# Side-chain changes in an antibody Fv against an antirepressor C-terminal domain

The site posed a problem of mixed chemistry: its helices and loops placed aliphatic and aromatic side chains among acidic and basic ones. A binder had to cover the nonpolar surface without burying charges unpaired. The target was an antirepressor protein C-terminal domain-containing protein from Eubacteriales, possibly a single domain of it. All structures and outcomes came from computational prediction, and none was checked by experiment.

Target sequence: MNYVYRYYDLFIDLHHSTNLRTTAKELDVPERRFVRFLLERRFVYRAPSGCVLPYAKSANDGLFCVRDYYRNGHTGSYTLVTPKGKLHFAGLRDLILVTV

Starting Fv: VH: QVQLQQSDAELVKPGASVKISCKASGYTFTKFSIHWAKQKPEQGLEWIGYINPKRGIIKYNEKFKGKATLTADKSSSTAYMQLNSLTSEDSAVYFCKREGFLHWGQGTTLTVSS VL: DIQMTQSPASLSVSVGETVTITCRASENIDFLLAWYQQKQGKSPQLLVYAGDFLLDGVPSRFSGSGSGTQYSLKINSLQSEDFGSYYCQHSYVLPWTFGGGTRLEIK

Predicted structure:
Amino acid sequence: MNYVYRYYDLFIDLHHSTNLRTTAKELDVPERRFVRFLLERRFVYRAPSGCVLPYAKSANDGLFCVRDYYRNGHTGSYTLVTPKGKLHFAGLRDLILVTV
Amino acid sequence: QVQLQQSDAELVKPGASVKISCKASGYTFTKFSIHWAKQKPEQGLEWIGYINPKRGIIKYNEKFKGKATLTADKSSSTAYMQLNSLTSEDSAVYFCKREGFLHWGQGTTLTVSS
Amino acid sequence: DIQMTQSPASLSVSVGETVTITCRASENIDFLLAWYQQKQGKSPQLLVYAGDFLLDGVPSRFSGSGSGTQYSLKINSLQSEDFGSYYCQHSYVLPWTFGGGTRLEIK
């Protein structure tokens, strides 16, 4: 069962954390601009592996969480935006959309 | 560059209606809601409501229900606010703003006098 | 609705002084607070967003701070162009509400 809140006429899932692509869709912003915004404002960084990870402060503020996975002998991590993070970035949507 | 150009100042009589326009340019009109605010001279701002031009969704501050009517015309990238049954309490500067913080119209001064 | 209590309502100060303006939200707004400057006859102009992020082009003498329900705008070493009105606004949930404003005047 999925509960979806309307926020600024957006459908935001406030019961689940979602990856950056899905979060960008919920915020109705281009993923490229969203990721660039997060990098430029120092919410996240790009690790040597190429994955995007939150700084410890951003994770400790509850905006993100990181999930590890193990598949076919490979380990990795991916970043989720928490419901709190979604509300935070929904309020910054105007600034995200002007990021090139 | 994003611009919100509002219609000119209005001087109207009590009991009349007025329709203030807010023409948007420099961005895709349907990507953002347009908000409206009222500011009486030397006083704070009050949020009136917004219109989402893509979906046609309209929300009003309860204080302004029945006073304000919001519409949008996608083909001209223009939002409108109609104010009805005007009284001297409606004399103010009215702003449109794009959803977010950055882009405000220049304001439209409404003077309601006998 | 979230109420924003802004103080002081007005302030007379001299050029070169340091000023702090505060906003208190009636409930947590999670850093979703902006500060605007408004010159007479003009629309509000953004100074600070997300509590403490300074908009590019705004002088560094402006700074935002705070968390939860308590937020402040600090102006160090006031300049003559800083006089005018200041407003906070939250963007946490609808309806968005503004503080009552602070009029900053030359002493």

Numbering runs sequentially along each chain and follows no antibody scheme. Binder residues carry VH or VL, and unprefixed residues belong to the target. Each round was built on and compared with the baseline, the best design up to that point.

## Round 1: VH I57->V

VH I57, in CDR-H2, lay against target D9. Shortening it left predicted affinity essentially unchanged, and the baseline stayed. Valine still reached D9, suggesting that the extra carbon contributed little.

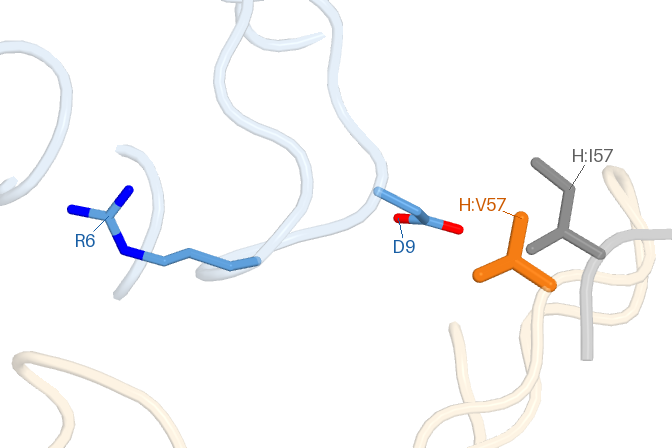
VH I57->V near target R6 and D9, with the old side chain gray, the new one orange and target residues blue. Each close-up shows one of several predicted models, with close polar atoms joined by dashes; the text goes by what most predictions agree on, which may be fewer bonds.

## Round 2: VH G100->L + VL D30->E

VH G100, in CDR-H3, grazed target D94, while VL D30, in CDR-L1, formed a salt bridge with K84. The pair ranked worse and was dropped. No reliable pose emerged. Leucine may have crowded the loop, or the longer acid may have fitted K84 poorly.

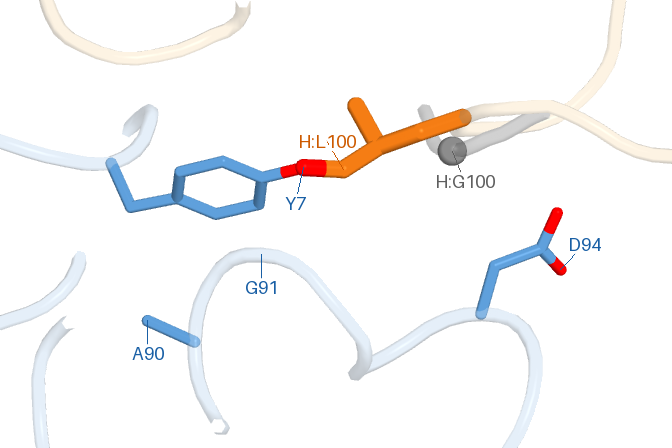
VH G100->L with target Y7, A90, G91 and D94.

## Round 3: VH F101->L + VL S91->T

VH F101, in CDR-H3, rested on target G91 and L92 and hydrogen-bonded to D94 through its backbone. VL S91, in CDR-L3, made backbone hydrogen bonds to Y7 and Y8. Predicted affinity increased, and both changes entered the baseline.

The leucine kept the D94 bond, whereas the threonine had no stable contact. Elsewhere, VH K31 gained a salt bridge to D28, VH F32 met R93, and VL Y49 met F37. The Fv may have settled differently on the helices, but neither change could be credited alone.

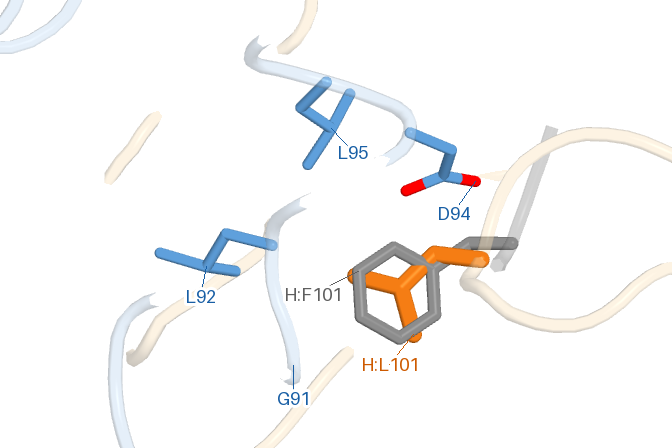
VH F101->L with target G91, L92, D94 and L95.

## Round 4: VH I57->K + VH L101->N

VH I57 contacted target D9, and VH L101 supplied a backbone bond to D94. A large predicted loss followed, and the variant was discarded. It could not be placed with confidence. Lysine might in principle pair with D9, but polar asparagine may have been costly beside the nonpolar L92 and L95.

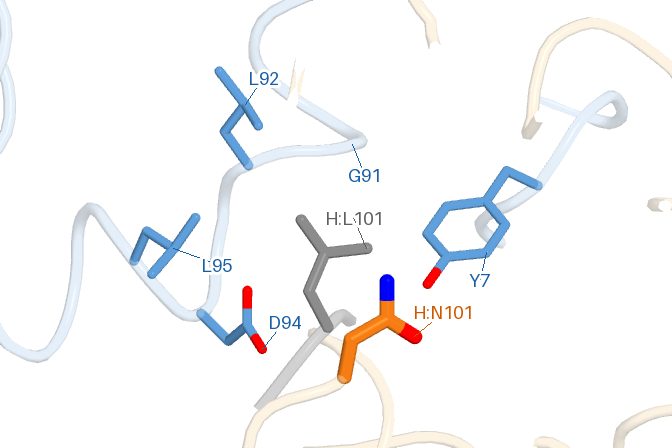
VH L101->N, laid onto the earlier design's pose, with target Y7, G91, L92, D94 and L95.

## Round 5: VH L101->I + VL L55->I

VH L101 held its backbone bond to target D94, and VL L55, in CDR-L2, only brushed L95. The two isoleucines were predicted to weaken binding sharply and were not kept. The pose was uncertain. Because size and hydrophobicity were conserved, branching next to the backbone was a plausible cause at either position.

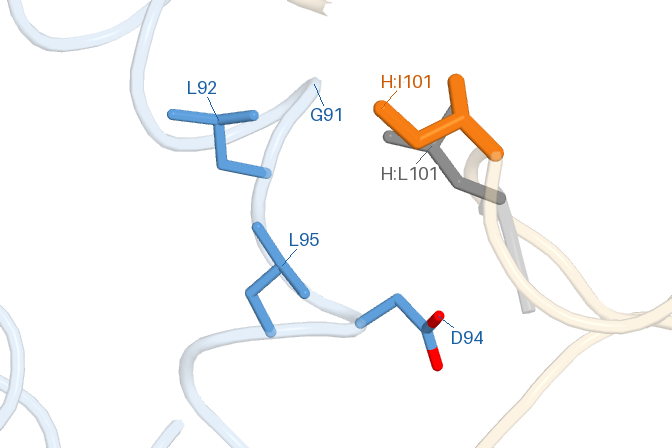
VH L101->I with target G91, L92, D94 and L95.

## Round 6: VH G100->Y + VH L102->F

VH G100 made marginal contact with target D94. Its CDR-H3 neighbor VH L102 bonded to D94 through the backbone and nestled against D94, L95 and V98. This variant ranked far worse and was set aside. No dependable complex was obtained, possibly because the added rings overfilled the space between loop and helix.

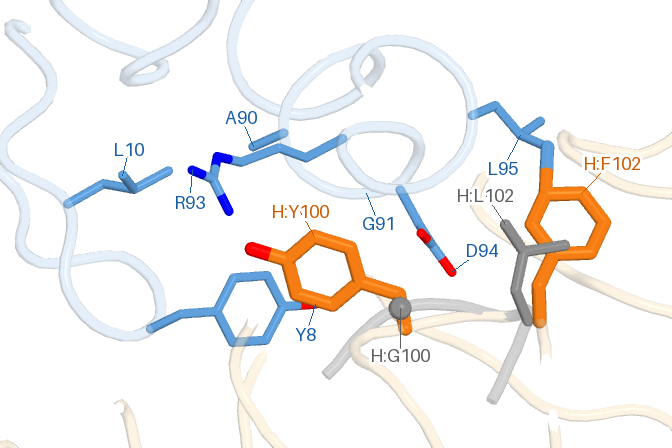
VH G100->Y + VH L102->F with target Y8, L10, A90, G91, R93, D94 and L95.

## Round 7: VL Y49->F

The framework residue VL Y49 touched target F37 and L95 and hydrogen-bonded to R41. Without its hydroxyl, predicted affinity decreased, so tyrosine stayed. Phenylalanine contacted F37, R41, L92 and L95 but could not form the hydrogen bond, and VH K31 lost D28 and R93. The broader packing apparently did not repay these polar losses.

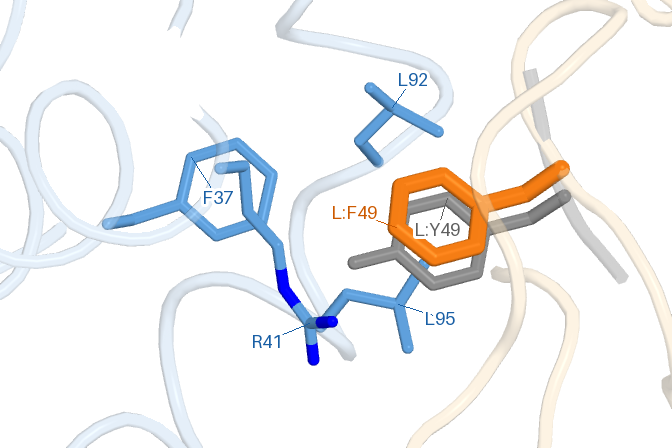
VL Y49->F with target F37, R41, L92 and L95.

## Round 8: VH K97->R + VL F31->W

VH K97, at the base of CDR-H3, had no persistent target contact, while VL F31, in CDR-L1, sat on A59. Predicted affinity fell steeply, and neither change was retained. With the pose unresolved, the cause remained open: the indole may have been too large, or arginine may have disturbed CDR-H3.

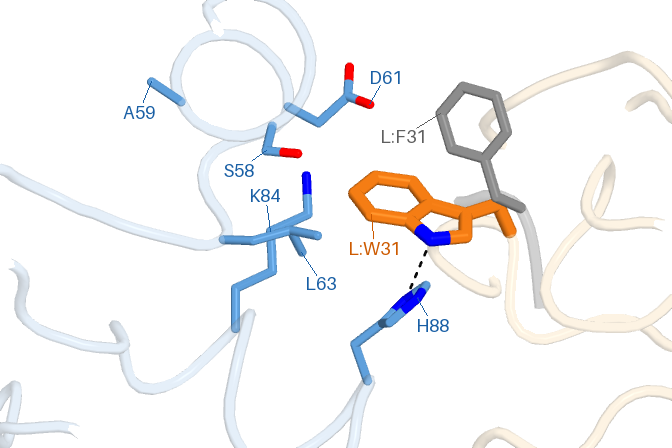
VL F31->W with target S58, A59, D61, L63, K84 and H88.

## Round 9: VL W96->Y

VL W96, in CDR-L3, scarcely reached target Y7. Tyrosine gave a predicted loss and was rejected. It packed against Y7, but VH K31 again lost D28 and R93, and VH F32 left R93. A shift of the whole Fv may have outweighed the local contact.

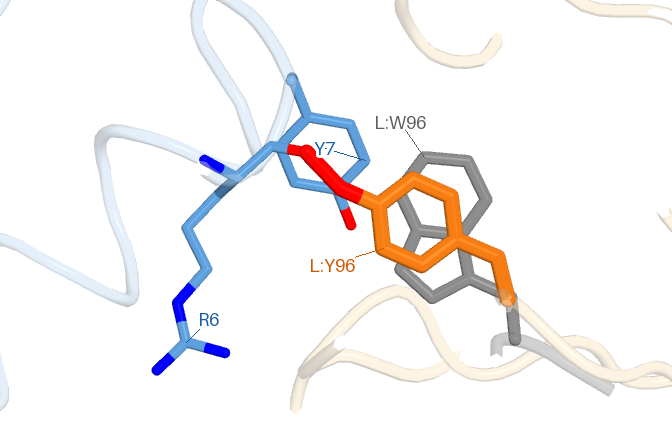
VL W96->Y with target R6 and Y7.

## Round 10: VL D30->N + VL Y92->R

VL D30 was salt-bridged to target K84, and VL Y92, in CDR-L3, had no lasting contact. The combination ranked far worse, leaving the baseline in place. No trustworthy pose was found. Removing an acid and adding a base plausibly disfavored a surface bearing K84 and R6.

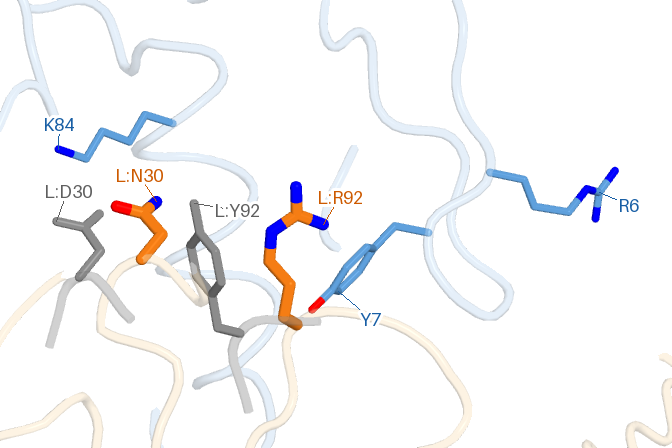
VL D30->N + VL Y92->R with target R6, Y7 and K84.

## Round 11: VL L55->W + VL W96->F

VL L55 and VL W96 lay at the edge of contact with target L95 and Y7, respectively. Together the changes produced a predicted gain and were carried forward.

The new tryptophan spread across R41, L95 and V98, and VH L101 also reached L95. The phenylalanine made no steady contact, and VH Y50 and VH I57 left D9. Fuller coverage of the nonpolar helical patch was the likeliest explanation, although the changes were not tested separately.

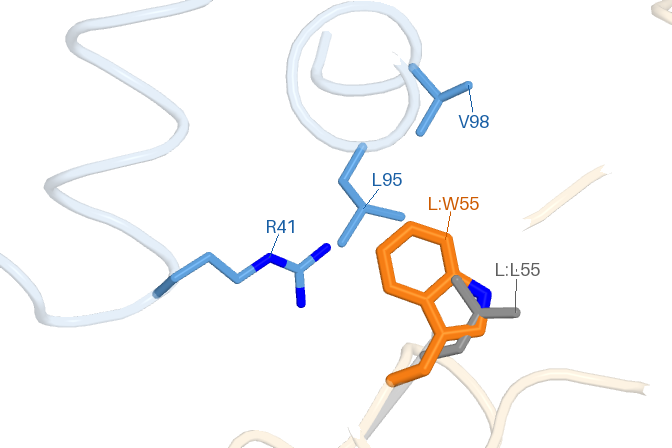
VL L55->W with target R41, L95 and V98.

## Round 12: VH L102->K + VL F31->P

VH L102 contacted target D94, L95 and V98, and VL F31 covered S58 and A59. These changes were predicted to weaken binding greatly and were abandoned. The model gave no credible placement. Lysine could have brought charge onto a hydrophobic patch, while proline removed an aromatic ring and may have distorted CDR-L1.

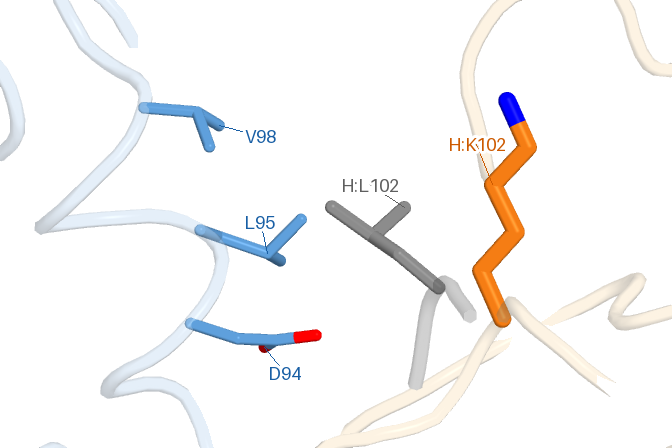
VH L102->K with target D94, L95 and V98.

## Round 13: VH K59->T + VL L94->G

VH K59, in CDR-H2, made no consistent contact, and VL L94, in CDR-L3, skimmed target R6. Predicted affinity decreased, and the baseline stood. Neither replacement engaged the target, and VL F31 lost A59. The contacts explained little, though glycine may have loosened the loop.

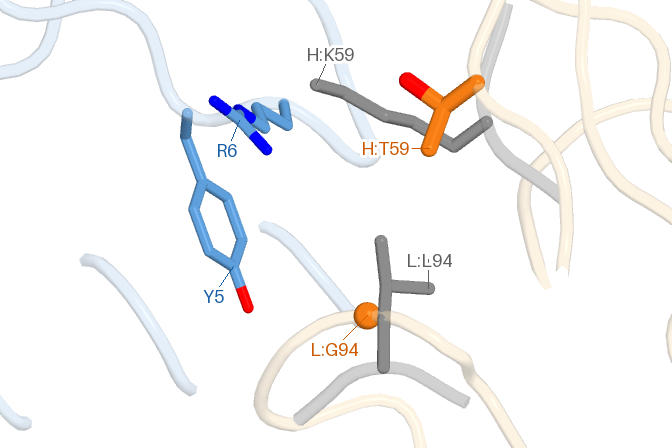
VL L94->G + VH K59->T with target Y5 and R6.

## Round 14: VL F53->M

VL F53, in CDR-L2, leaned on target R41 and F43. The methionine variant ranked better and became the baseline. It kept F43 but released R41, while VH Y50 recovered its hydrogen bond and packing with D9. A flexible nonpolar chain may have fitted beside F43 more easily than a rigid ring.

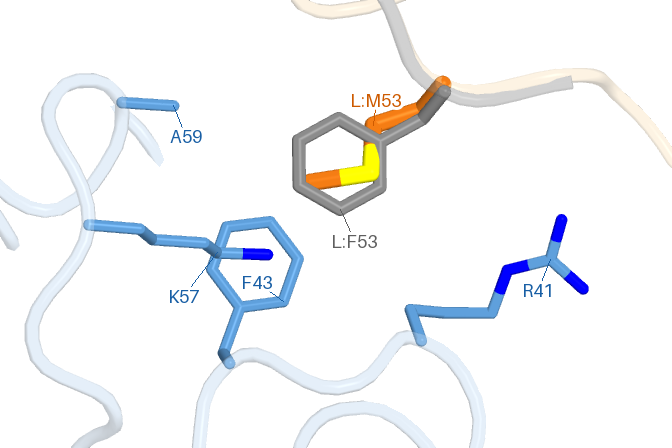
VL F53->M with target R41, F43, K57 and A59.

## Round 15: VL L32->E + VL Y92->H

VL L32, in CDR-L1, packed against target H88, and VL Y92 lightly touched Y7. The pair was predicted to strengthen binding and was adopted.

Glutamate preserved the H88 packing and added a hydrogen bond to it, while the histidine bonded to Y7 through the backbone. VH R55 gained a salt bridge to D9 as VH Y50 withdrew from it. Better polar pairing probably helped, but each change's share was unknown.

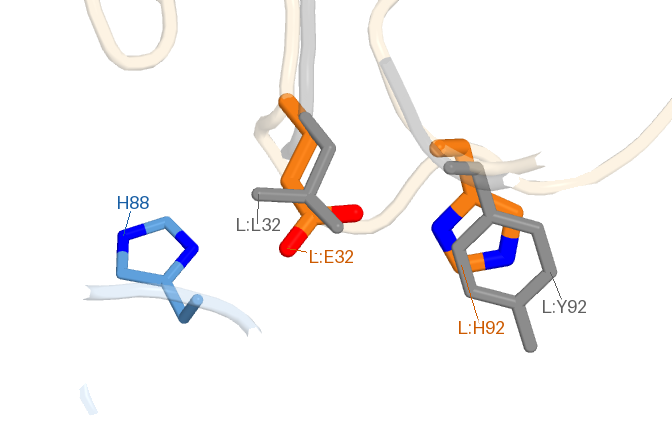
VL L32->E + VL Y92->H with target H88.

## The resulting design

The best design came from round 15 and ranked far better than the start, with a confidently predicted interface. It carried VH F101->L and VL L32->E + F53->M + L55->W + S91->T + Y92->H + W96->F.

Final Fv: VH: QVQLQQSDAELVKPGASVKISCKASGYTFTKFSIHWAKQKPEQGLEWIGYINPKRGIIKYNEKFKGKATLTADKSSSTAYMQLNSLTSEDSAVYFCKREGLLHWGQGTTLTVSS VL: DIQMTQSPASLSVSVGETVTITCRASENIDFELAWYQQKQGKSPQLLVYAGDMLWDGVPSRFSGSGSGTQYSLKINSLQSEDFGSYYCQHTHVLPFTFGGGTRLEIK

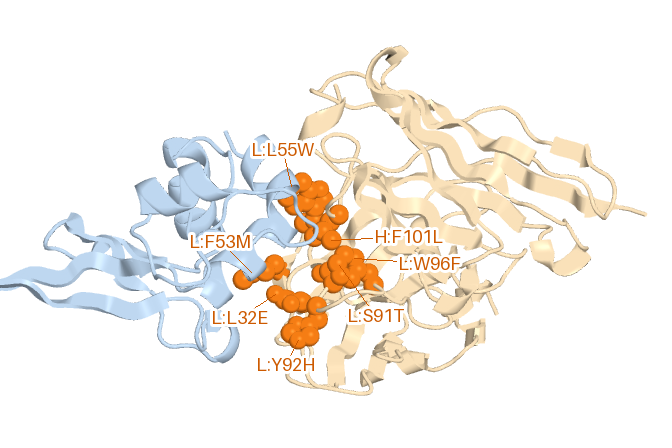
The whole final complex, with the target pale blue, the binder pale orange and side chains that differ from the start as orange spheres.

## What the target wants from a binder

The predictions favored nonpolar cover over target L92, L95 and V98, supplied by VH L101, VH L102, VL Y49 and VL W55, with the two leucines also bonding to D94 through their backbones. Methionine was preferred to phenylalanine at VL 53, beside F43. Tyrosine was preferred at VL 49, although its bond to R41 was absent from the final model.

Around this core, the favored design matched polar partners: VH K31 with D28, VH N52 and VH R55 with D9, VL D30 with K84, VL E32 with H88, and VL D56 with R41. VL F31 covered S58 and A59, while VL H92, VL L94 and VL F96 met Y7.

The predictions disfavored tyrosine at VL 96, bulk at VH 100, asparagine or isoleucine at VH 101, phenylalanine or lysine at VH 102, and the replacements tried at VL 30 and VL 31. Apart from the first, these warnings came from paired changes and remain tentative for any single position.